User: I want to learn what makes a small protein bind this target well, by following edits tried one round after another.
The target, a PilZ domain-containing protein from Pseudidiomarina: MATKRLNIDTEEQLRRAYMPFIKQGALFVATDDPYKLGDELTLVVRLPEDTEDTLVKGTVVWLSPATASTSDLRGIGVQFRDDKSHLRNRIETKLGNFGESASPTATM
The starting binder, a 68-residue minibinder: SEEFLRAIERILREVFGGNPINALRFVSRLRSSEDPPEVLEEMLDIVEGEPYKSVLKRVYREYLRERQ

Predicted starting complex, target first:
Amino acid sequence: MATKRLNIDTEEQLRRAYMPFIKQGALFVATDDPYKLGDELTLVVRLPEDTEDTLVKGTVVWLSPATASTSDLRGIGVQFRDDKSHLRNRIETKLGNFGESASPTATM
Amino acid sequence: SEEFLRAIERILREVFGGNPINALRFVSRLRSSEDPPEVLEEMLDIVEGEPYKSVLKRVYREYLRERQ
Repeated sequence: MATKRLNIDTEEQLRRAYMPFIKQGALFVATDDPYKLGDELTLVVRLPEDTEDTLVKGTVVWLSPATASTSDLRGIGVQFRDDKSHLRNRIETKLGNFGESASPTATM
Repeated sequence: SEEFLRAIERILREVFGGNPINALRFVSRLRSSEDPPEVLEEMLDIVEGEPYKSVLKRVYREYLRERQ
């Protein structure tokens, strides 16, 4: 079984990798390695400012075209499977979907 | 055409706000496809939630309109 490590150092990098619109959530993995839809793999994810890795099983549900113009656009979307560690919620917390700066009083 | 794709990109950016990379990922797949409506049908199978579903359905209609 394939394993991919994702060390995500900043909130901007996390925001660019996160695919909130995919059922169950997903992370985009920039890679030129060959994959097919339905491939299963393990992601080893280090979120910004976290000291521990999170492991999540995933399924490839998104394939970028090989002709994508930049390396940032070439890769795969890996849908979270059986997210027992609640990685999706932890990502959304880091991105501030309900953080203090998003409240009406904090914004103004 | 590039003008059409820019219009589609603009629509998609409305959904993704200040982080447009996901809109560019969608456009990249649509630009590379010989049958973009079929790609959009596939995308609708894996996407959840609003406004993502509604916007993809709108983009689908724009492609059908472009075909005439």
Where does the binder sit?

Model: Mostly against a loop and a neighbouring strand. PilZ domains are best known for binding the bacterial messenger cyclic di-GMP. On the target, the loop Y18 to Q24 offers greasy residues such as F21 and I22 along with the charged K23. Beside it lie strand residues F28, V61, W62 and L63, the loop residues P65, T67 and L73, and the basic residues R15, R16 and R88. The binder covers this mainly with helix 2, helix 3 and the loop after helix 3. Every structure and every binding outcome described here is computed, not measured in a laboratory. Whether any design truly binds is unknown.

User: Take the first round: I21A and R29A, both on the binder's helix 2. What happens?

Model: The pair ranks lower than the start, which stays the running best. I21 packs on the target's R16 and L73; A21 keeps only R16. R29 lies against W62, and A29 hardly reaches it. Alanine is smaller than either original, so lost packing probably contributes, though the two swaps aren't separated.

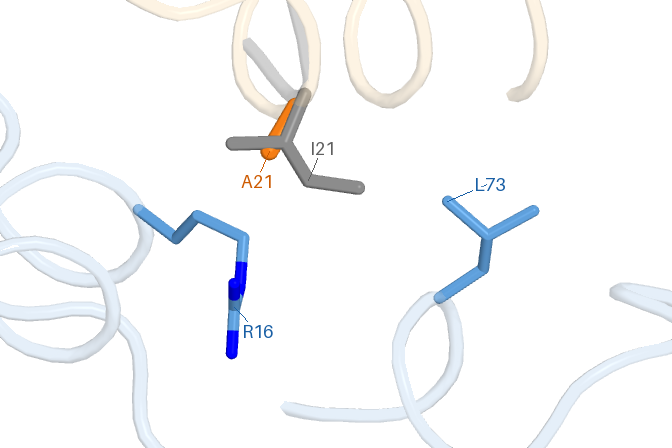
I21A on the binder, with the old side chain in gray, the new one in orange and the target's R16 and L73 in blue. Here and below, any dashes link polar atoms that lie close in one sampled model; the text counts only contacts that most of the models share.

User: Next, S28P on helix 2 and E48D in the loop after helix 3. How do they fare?

Model: Together they are predicted to diminish binding greatly, so neither is kept. S28 packs on the target's P65. E48 packs on K23, forms a salt bridge with R88 and pairs backbone to backbone with F21. With both swaps, the model no longer settles on a trustworthy placement, so the new contacts can't be read. Proline fits poorly inside a helix, which is one likely reason; E48D's share is unknown.

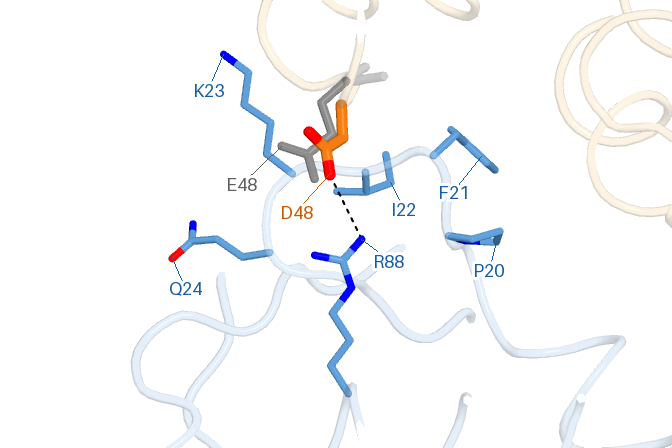
E48D on the binder, near the target's P20, F21, I22, K23, Q24 and R88.

User: Now N19Q, in the loop before helix 2, with S32A on helix 2. Does the design gain or lose?

Model: It ranks higher, and both swaps carry forward into a new running best. Oddly, the contacts thin out. N19 packs on the target's R15 and its side chain hydrogen-bonds to that residue's backbone; Q19 shows only the packing. S32 touches P65 and hydrogen-bonds to T67, while A32 keeps just P65. The binder's N22 also loses its bond to the backbone of Y18. These contacts don't explain the gain.

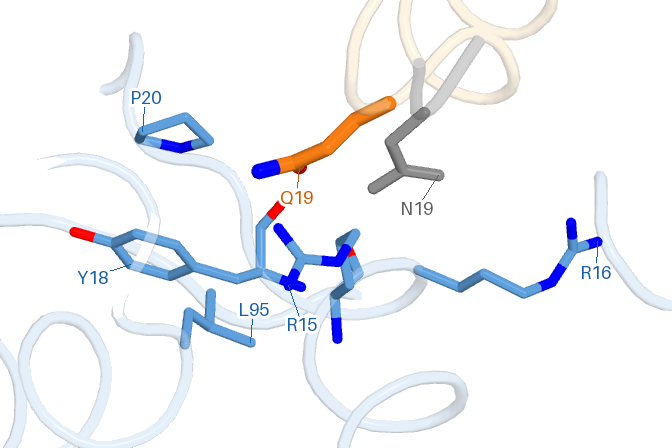
N19Q on the binder, near the target's R15, R16, Y18, P20 and L95.

User: On that design come F26V and S28L in helix 2, plus D45E in helix 3. What is the result?

Model: The modelled interaction gets stronger, and all three swaps join the running best. L28 still packs on the target's P65 and now reaches L73 as well; a larger, greasier side chain suits that patch, which may help. V26 keeps W62 but gives up F21. E45 holds the same bond to K23, made by the binder's own backbone. Elsewhere, Q19 gains P20 and a hydrogen bond to the backbone of Y18, N22 regains its bond there, and I21 drops a contact with D72. No single swap can claim the gain.

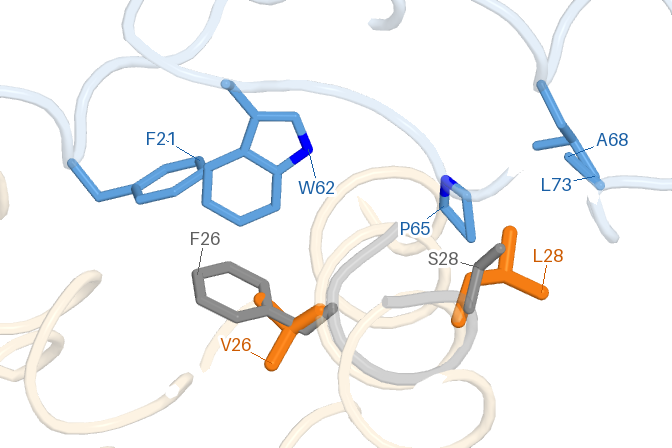
S28L and F26V on the binder, near the target's F21, W62, P65, A68 and L73.

User: The next round has R25P on helix 2, M43Q on helix 3 and E50R on helix 4. Where does it land?

Model: Far below the running best, which stays unchanged. R25 packs on the target's F28 and W62, and its side chain hydrogen-bonds to the backbone of R16. M43 also packs on W62, while E50 has no steady contact. The edited complex has no reliable modelled pose. Proline can't replace arginine's hydrogen bond and tends to disrupt a helix, so P25 is a reasonable suspect, but not an isolated one.

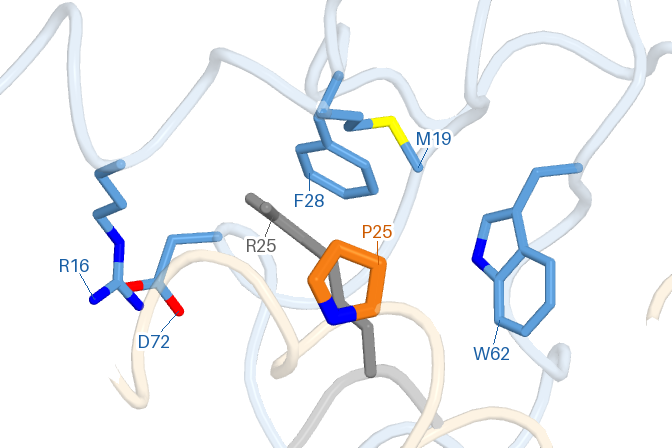
R25P on the binder, near the target's R16, M19, F28, W62 and D72.

User: What about R29Y on helix 2 with I46N at the end of helix 3 and V47N in the loop just after?

Model: Binding is predicted to diminish sharply, and the running best stands. I46 packs on the target's I22 and V61 while pairing backbone to backbone with K23; V47 packs on F21, and R29 on W62. The model can't place the edited binder with confidence. Two polar asparagines in place of greasy side chains probably suit this patch badly, although Y29 can't be cleared.

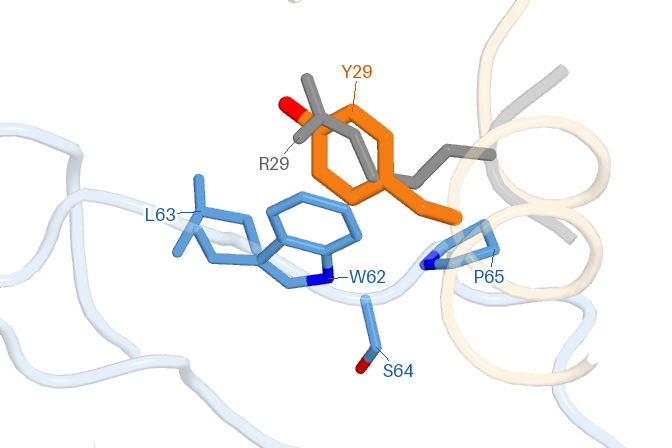
R29Y on the binder, laid onto the earlier design's pose, near the target's W62, L63, S64 and P65.

User: Then R29V and A32T on helix 2, with E50L on helix 4. Any shift?

Model: Essentially none: the design ranks level with the running best, which is kept. V29 still packs on the target's W62, as R29 does, and T32 still packs on P65, as A32 does. Position 50 has no steady contact before or after. Unchanged contacts fit an unchanged ranking.

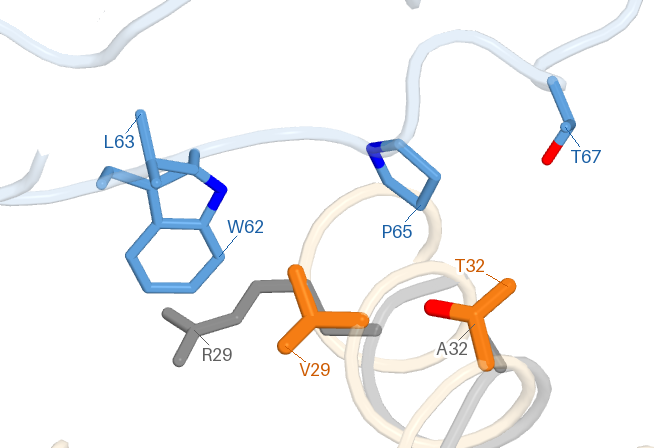
R29V and A32T on the binder, near the target's W62, L63, P65 and T67.

User: I21E and R29H come next, again both on helix 2. How does that pair rank?

Model: Much lower, so the running best keeps I21 and R29. Yet the contacts look respectable. E21 trades packing on the target's L73 for a salt bridge with R16, which it still packs against. H29 keeps W62, adds P65 and hydrogen-bonds to the backbone of L63. A charge placed near greasy L73 may cost more than the salt bridge returns, but this round alone can't say which swap hurts.

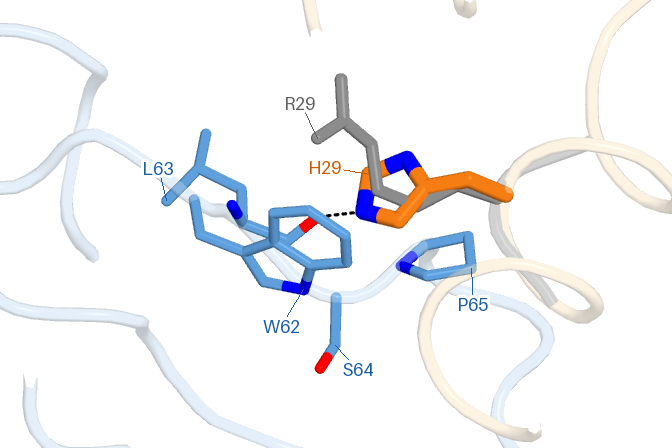
R29H on the binder, near the target's W62, L63, S64 and P65.

User: And I21A with L28D on helix 2, plus M43I on helix 3?

Model: This one comes out about even, and the running best remains. A21 keeps the target's R16 but loses L73. D28 also gives up L73, while holding P65, touching A68 and hydrogen-bonding to both the side chain and backbone of S69. I43 packs on W62 just as M43 does. The new polar bonds may offset the lost greasy contact.

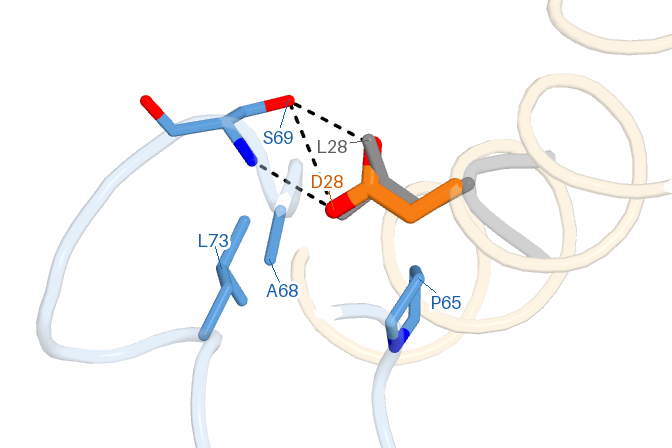
L28D on the binder, near the target's P65, A68, S69 and L73.

User: Now G18D in the loop before helix 2, with N22Y and L28V on that helix. What do the predictions say?

Model: The modelled interaction gets weaker, so none of these swaps is kept. Y22 looks good by itself: it keeps the hydrogen bond to the backbone of the target's Y18 and the packing on F21, and adds P20. But Q19 loses its hydrogen bonds to the backbones of R15 and Y18 and its contact with P20. V28 keeps P65 but not L73, and D18 loses G18's faint touch on R15. Valine is shorter than leucine, which may be part of the cost.

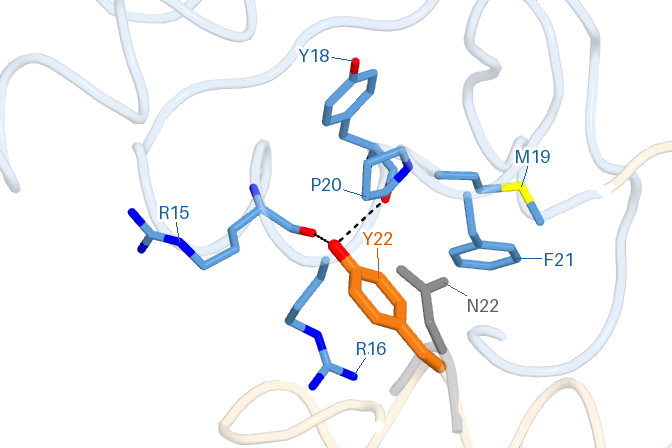
N22Y on the binder, near the target's R15, R16, Y18, M19, P20 and F21.

User: Three helix 2 swaps follow: L24E, L28R and R29I. What becomes of the design?

Model: It ranks far lower, and the running best is untouched. L24 and L28 both pack on the target's L73, L28 also covers P65, and R29 lies on W62. After the swaps, no dependable pose emerges. Replacing two greasy leucines with charged side chains beside L73 is a likely problem; the effect of I29 stays hidden.

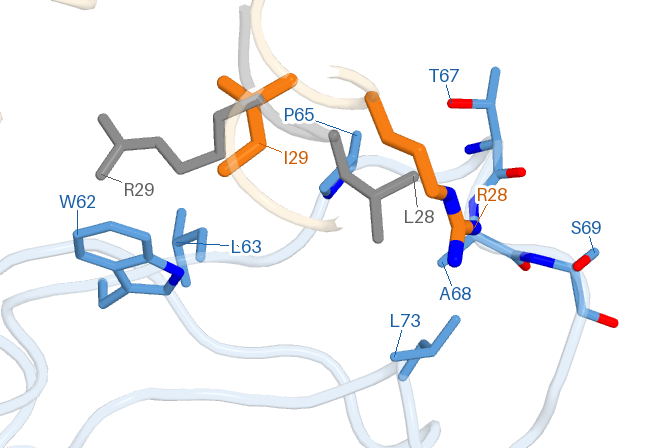
L28R and R29I on the binder, laid onto the earlier design's pose, near the target's W62, L63, P65, T67, A68, S69 and L73.

User: How about L28P and R29V on helix 2 with Y52E on helix 4?

Model: A steep predicted drop in binding, with nothing carried forward. L28 packs on the target's P65 and L73, R29 on W62 and Y52 on F21. The model loses confidence in where the edited binder sits. Proline in mid-helix is again a plausible cause, and a charged E52 facing greasy F21 could add to it. V29 held level in other company, so it is a weaker suspect.

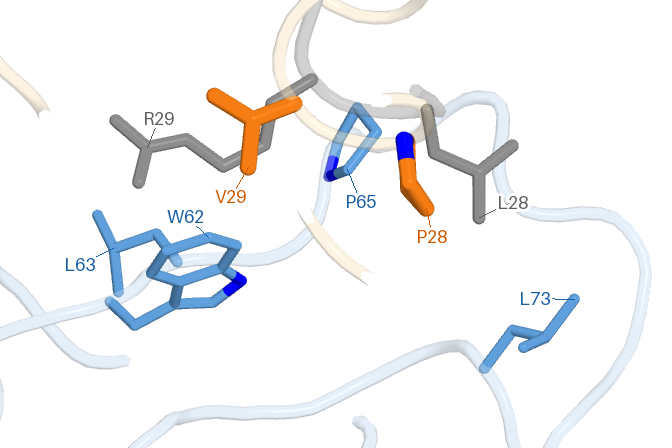
L28P and R29V on the binder, laid onto the earlier design's pose, near the target's W62, L63, P65 and L73.

User: Next are R25V, V26W and L28M, all on helix 2. Better or worse?

Model: Far worse in the ranking, so the running best holds. R25 bonds to the backbone of the target's R16 and packs on F28 and W62; V26 touches W62; L28 covers P65 and L73. Once edited, the complex can't be modelled with confidence. Valine's side chain can't form R25's hydrogen bond, which may matter here, but W26 and M28 change at the same time.

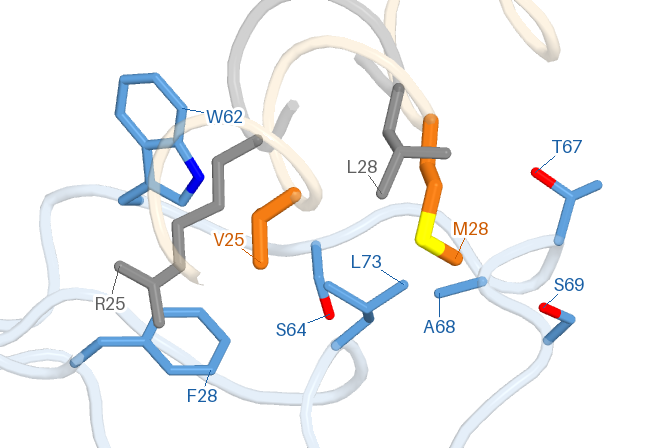
R25V and L28M on the binder, laid onto the earlier design's pose, near the target's F28, W62, S64, T67, A68, S69 and L73.

User: Then I46M on helix 3, E48R in the following loop and E50M on helix 4. What follows?

Model: A large predicted loss, and all three are dropped. I46 packs on the target's I22 and V61, and E48 packs on K23 with a salt bridge to R88. Their backbones also pair with K23 and F21 respectively. No trustworthy pose survives the swaps. R48 would put a positive charge where the target is already positive, so repulsion is a fair inference. Position 50 has no steady contact to lose.

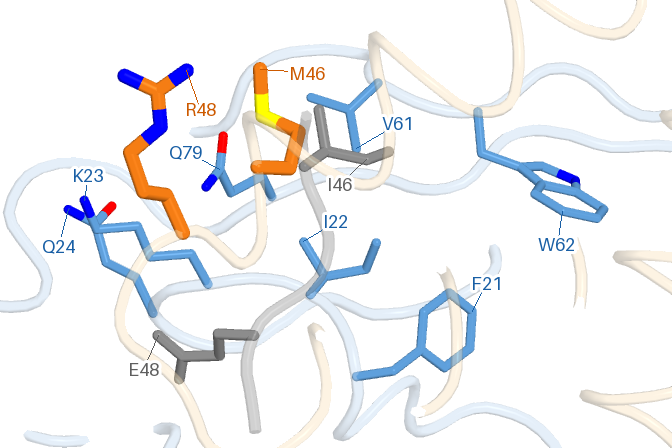
I46M and E48R on the binder, near the target's F21, I22, K23, Q24, V61, W62 and Q79.

User: R29H returns, this time with V55A and Y60K on helix 4. Does the company matter?

Model: It seems to: this set is predicted to boost binding, and all three swaps enter the running best. H29 keeps R29's packing on the target's W62, adds P65 and hydrogen-bonds to the backbone of L63. Positions 55 and 60 have no steady contact before or after. The extra contacts make H29 a plausible contributor, but it isn't isolated. It made the same contacts beside E21 in a round that fell far, which shifts suspicion toward E21.

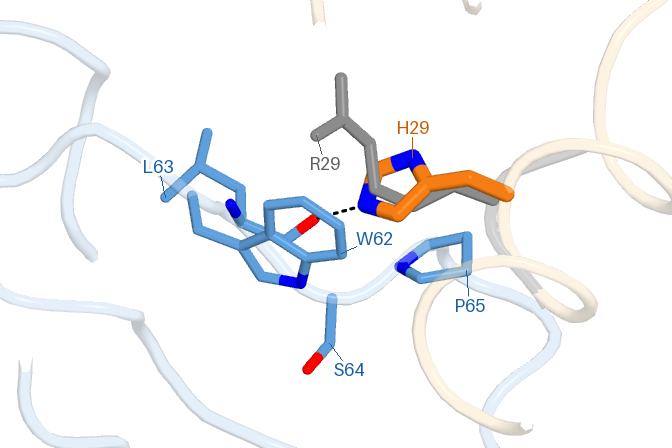
R29H on the binder, near the target's W62, L63, S64 and P65.

User: With H29 in place, what do I21G on helix 2 and K57R and V59I on helix 4 do?

Model: Very little overall: the ranking is about the same, and the running best stays. G21 loses I21's packing on the target's R16 and L73, and Q19 loses its hydrogen bonds to the backbones of R15 and Y18. Positions 57 and 59 show no steady contact either way. Why the lost contacts cost so little isn't clear from the model.

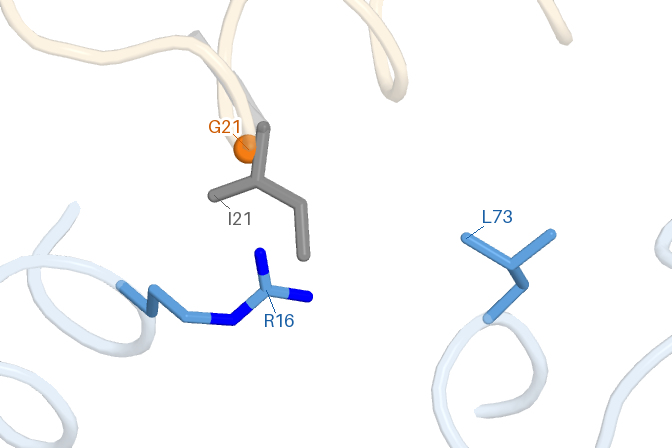
I21G on the binder, near the target's R16 and L73.

User: I21E comes back, with H29M also on helix 2 and Y52I on helix 4. How does this round go?

Model: It ranks far lower, and the running best is retained. E21 again swaps L73 for a salt bridge with the target's R16. M29 keeps W62 but loses P65 and the hydrogen bond to the backbone of L63. I52 holds F21 but not P20, which Y52 touches too. E21 has now appeared in two steep drops with different partners, which fits a poor match between its charge and greasy L73, though neither round isolates it.

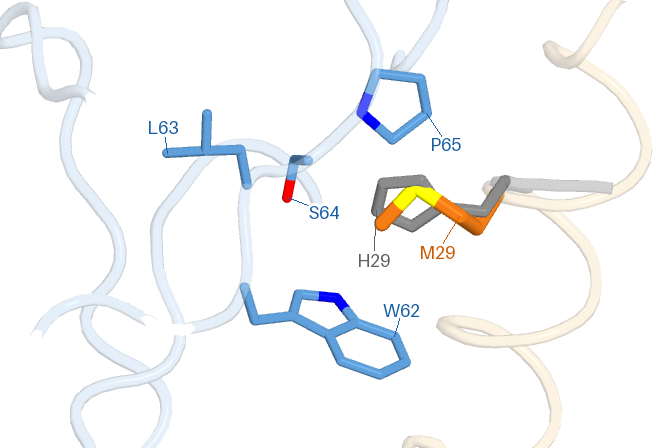
H29M on the binder, near the target's W62, L63, S64 and P65.

User: And I21L on helix 2, I46V on helix 3 and V47A in the loop after it?

Model: These greasy-for-greasy swaps still bring a large predicted loss, so none is kept. L21 holds the target's R16 but misses L73. V46 keeps I22 and the backbone pairing with K23 but loses V61. A47 only grazes F21 and K23. Smaller side chains at 46 and 47 probably fill the patch less well. Q19's hydrogen bonds vanish too, but they also vanished in the level round with G21.

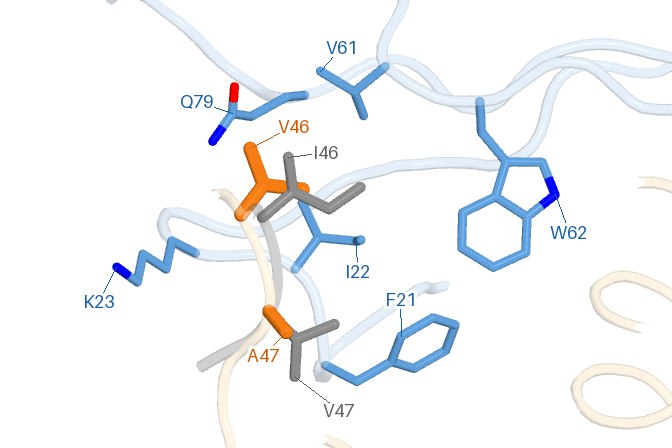
I46V and V47A on the binder, near the target's F21, I22, K23, V61, W62 and Q79.

User: So which design finishes on top?

Model: The one carrying N19Q, F26V, S28L, R29H, S32A, D45E, V55A and Y60K. It ranks far higher than the start, and its interface is modelled with confidence.
The best design overall: SEEFLRAIERILREVFGGQPINALRVVLHLRASEDPPEVLEEMLEIVEGEPYKSALKRVKREYLRERQ

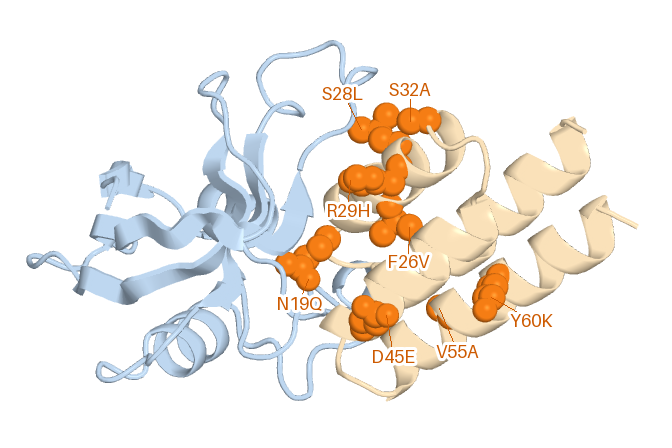
The whole final complex, with the target in pale blue, the binder in pale orange and the side chains that differ from the start as orange spheres.

User: What does this target want from a binder?

Model: The predictions favor a greasy core with a few well-placed polar groups. On the binder, I46 and V47 cover the target's I22, V61 and F21, and E48 answers the positive K23 and R88. Every round that altered any of these three fell far, always with other swaps present. R25 looks similarly valuable for its bond to the backbone of R16 and its packing on F28 and W62; both rounds that replaced it dropped steeply.

Around that core, L24 and L28 suit L73, and L28 also covers P65. Position 28 has some freedom, since D28 held level in one mixture. Position 43 wants a greasy side chain on W62: methionine and isoleucine both serve, while glutamine appeared only in a steep drop. Y52 offers an aromatic face to F21 and P20, and both rounds that removed it fell far. H29 is favored for W62, P65 and the backbone of L63, though valine held level with the earlier R29 once. Q19 and N22 supply polar side chains for the backbones near R15 and Y18.

Avoid proline within helix 2, a positive charge at 48, and glutamate at 24. At 21, avoid glutamate; alanine and glycine each held level in a later round, though alanine was also part of an early decline. These remain cautions rather than proofs, because every round combined swaps.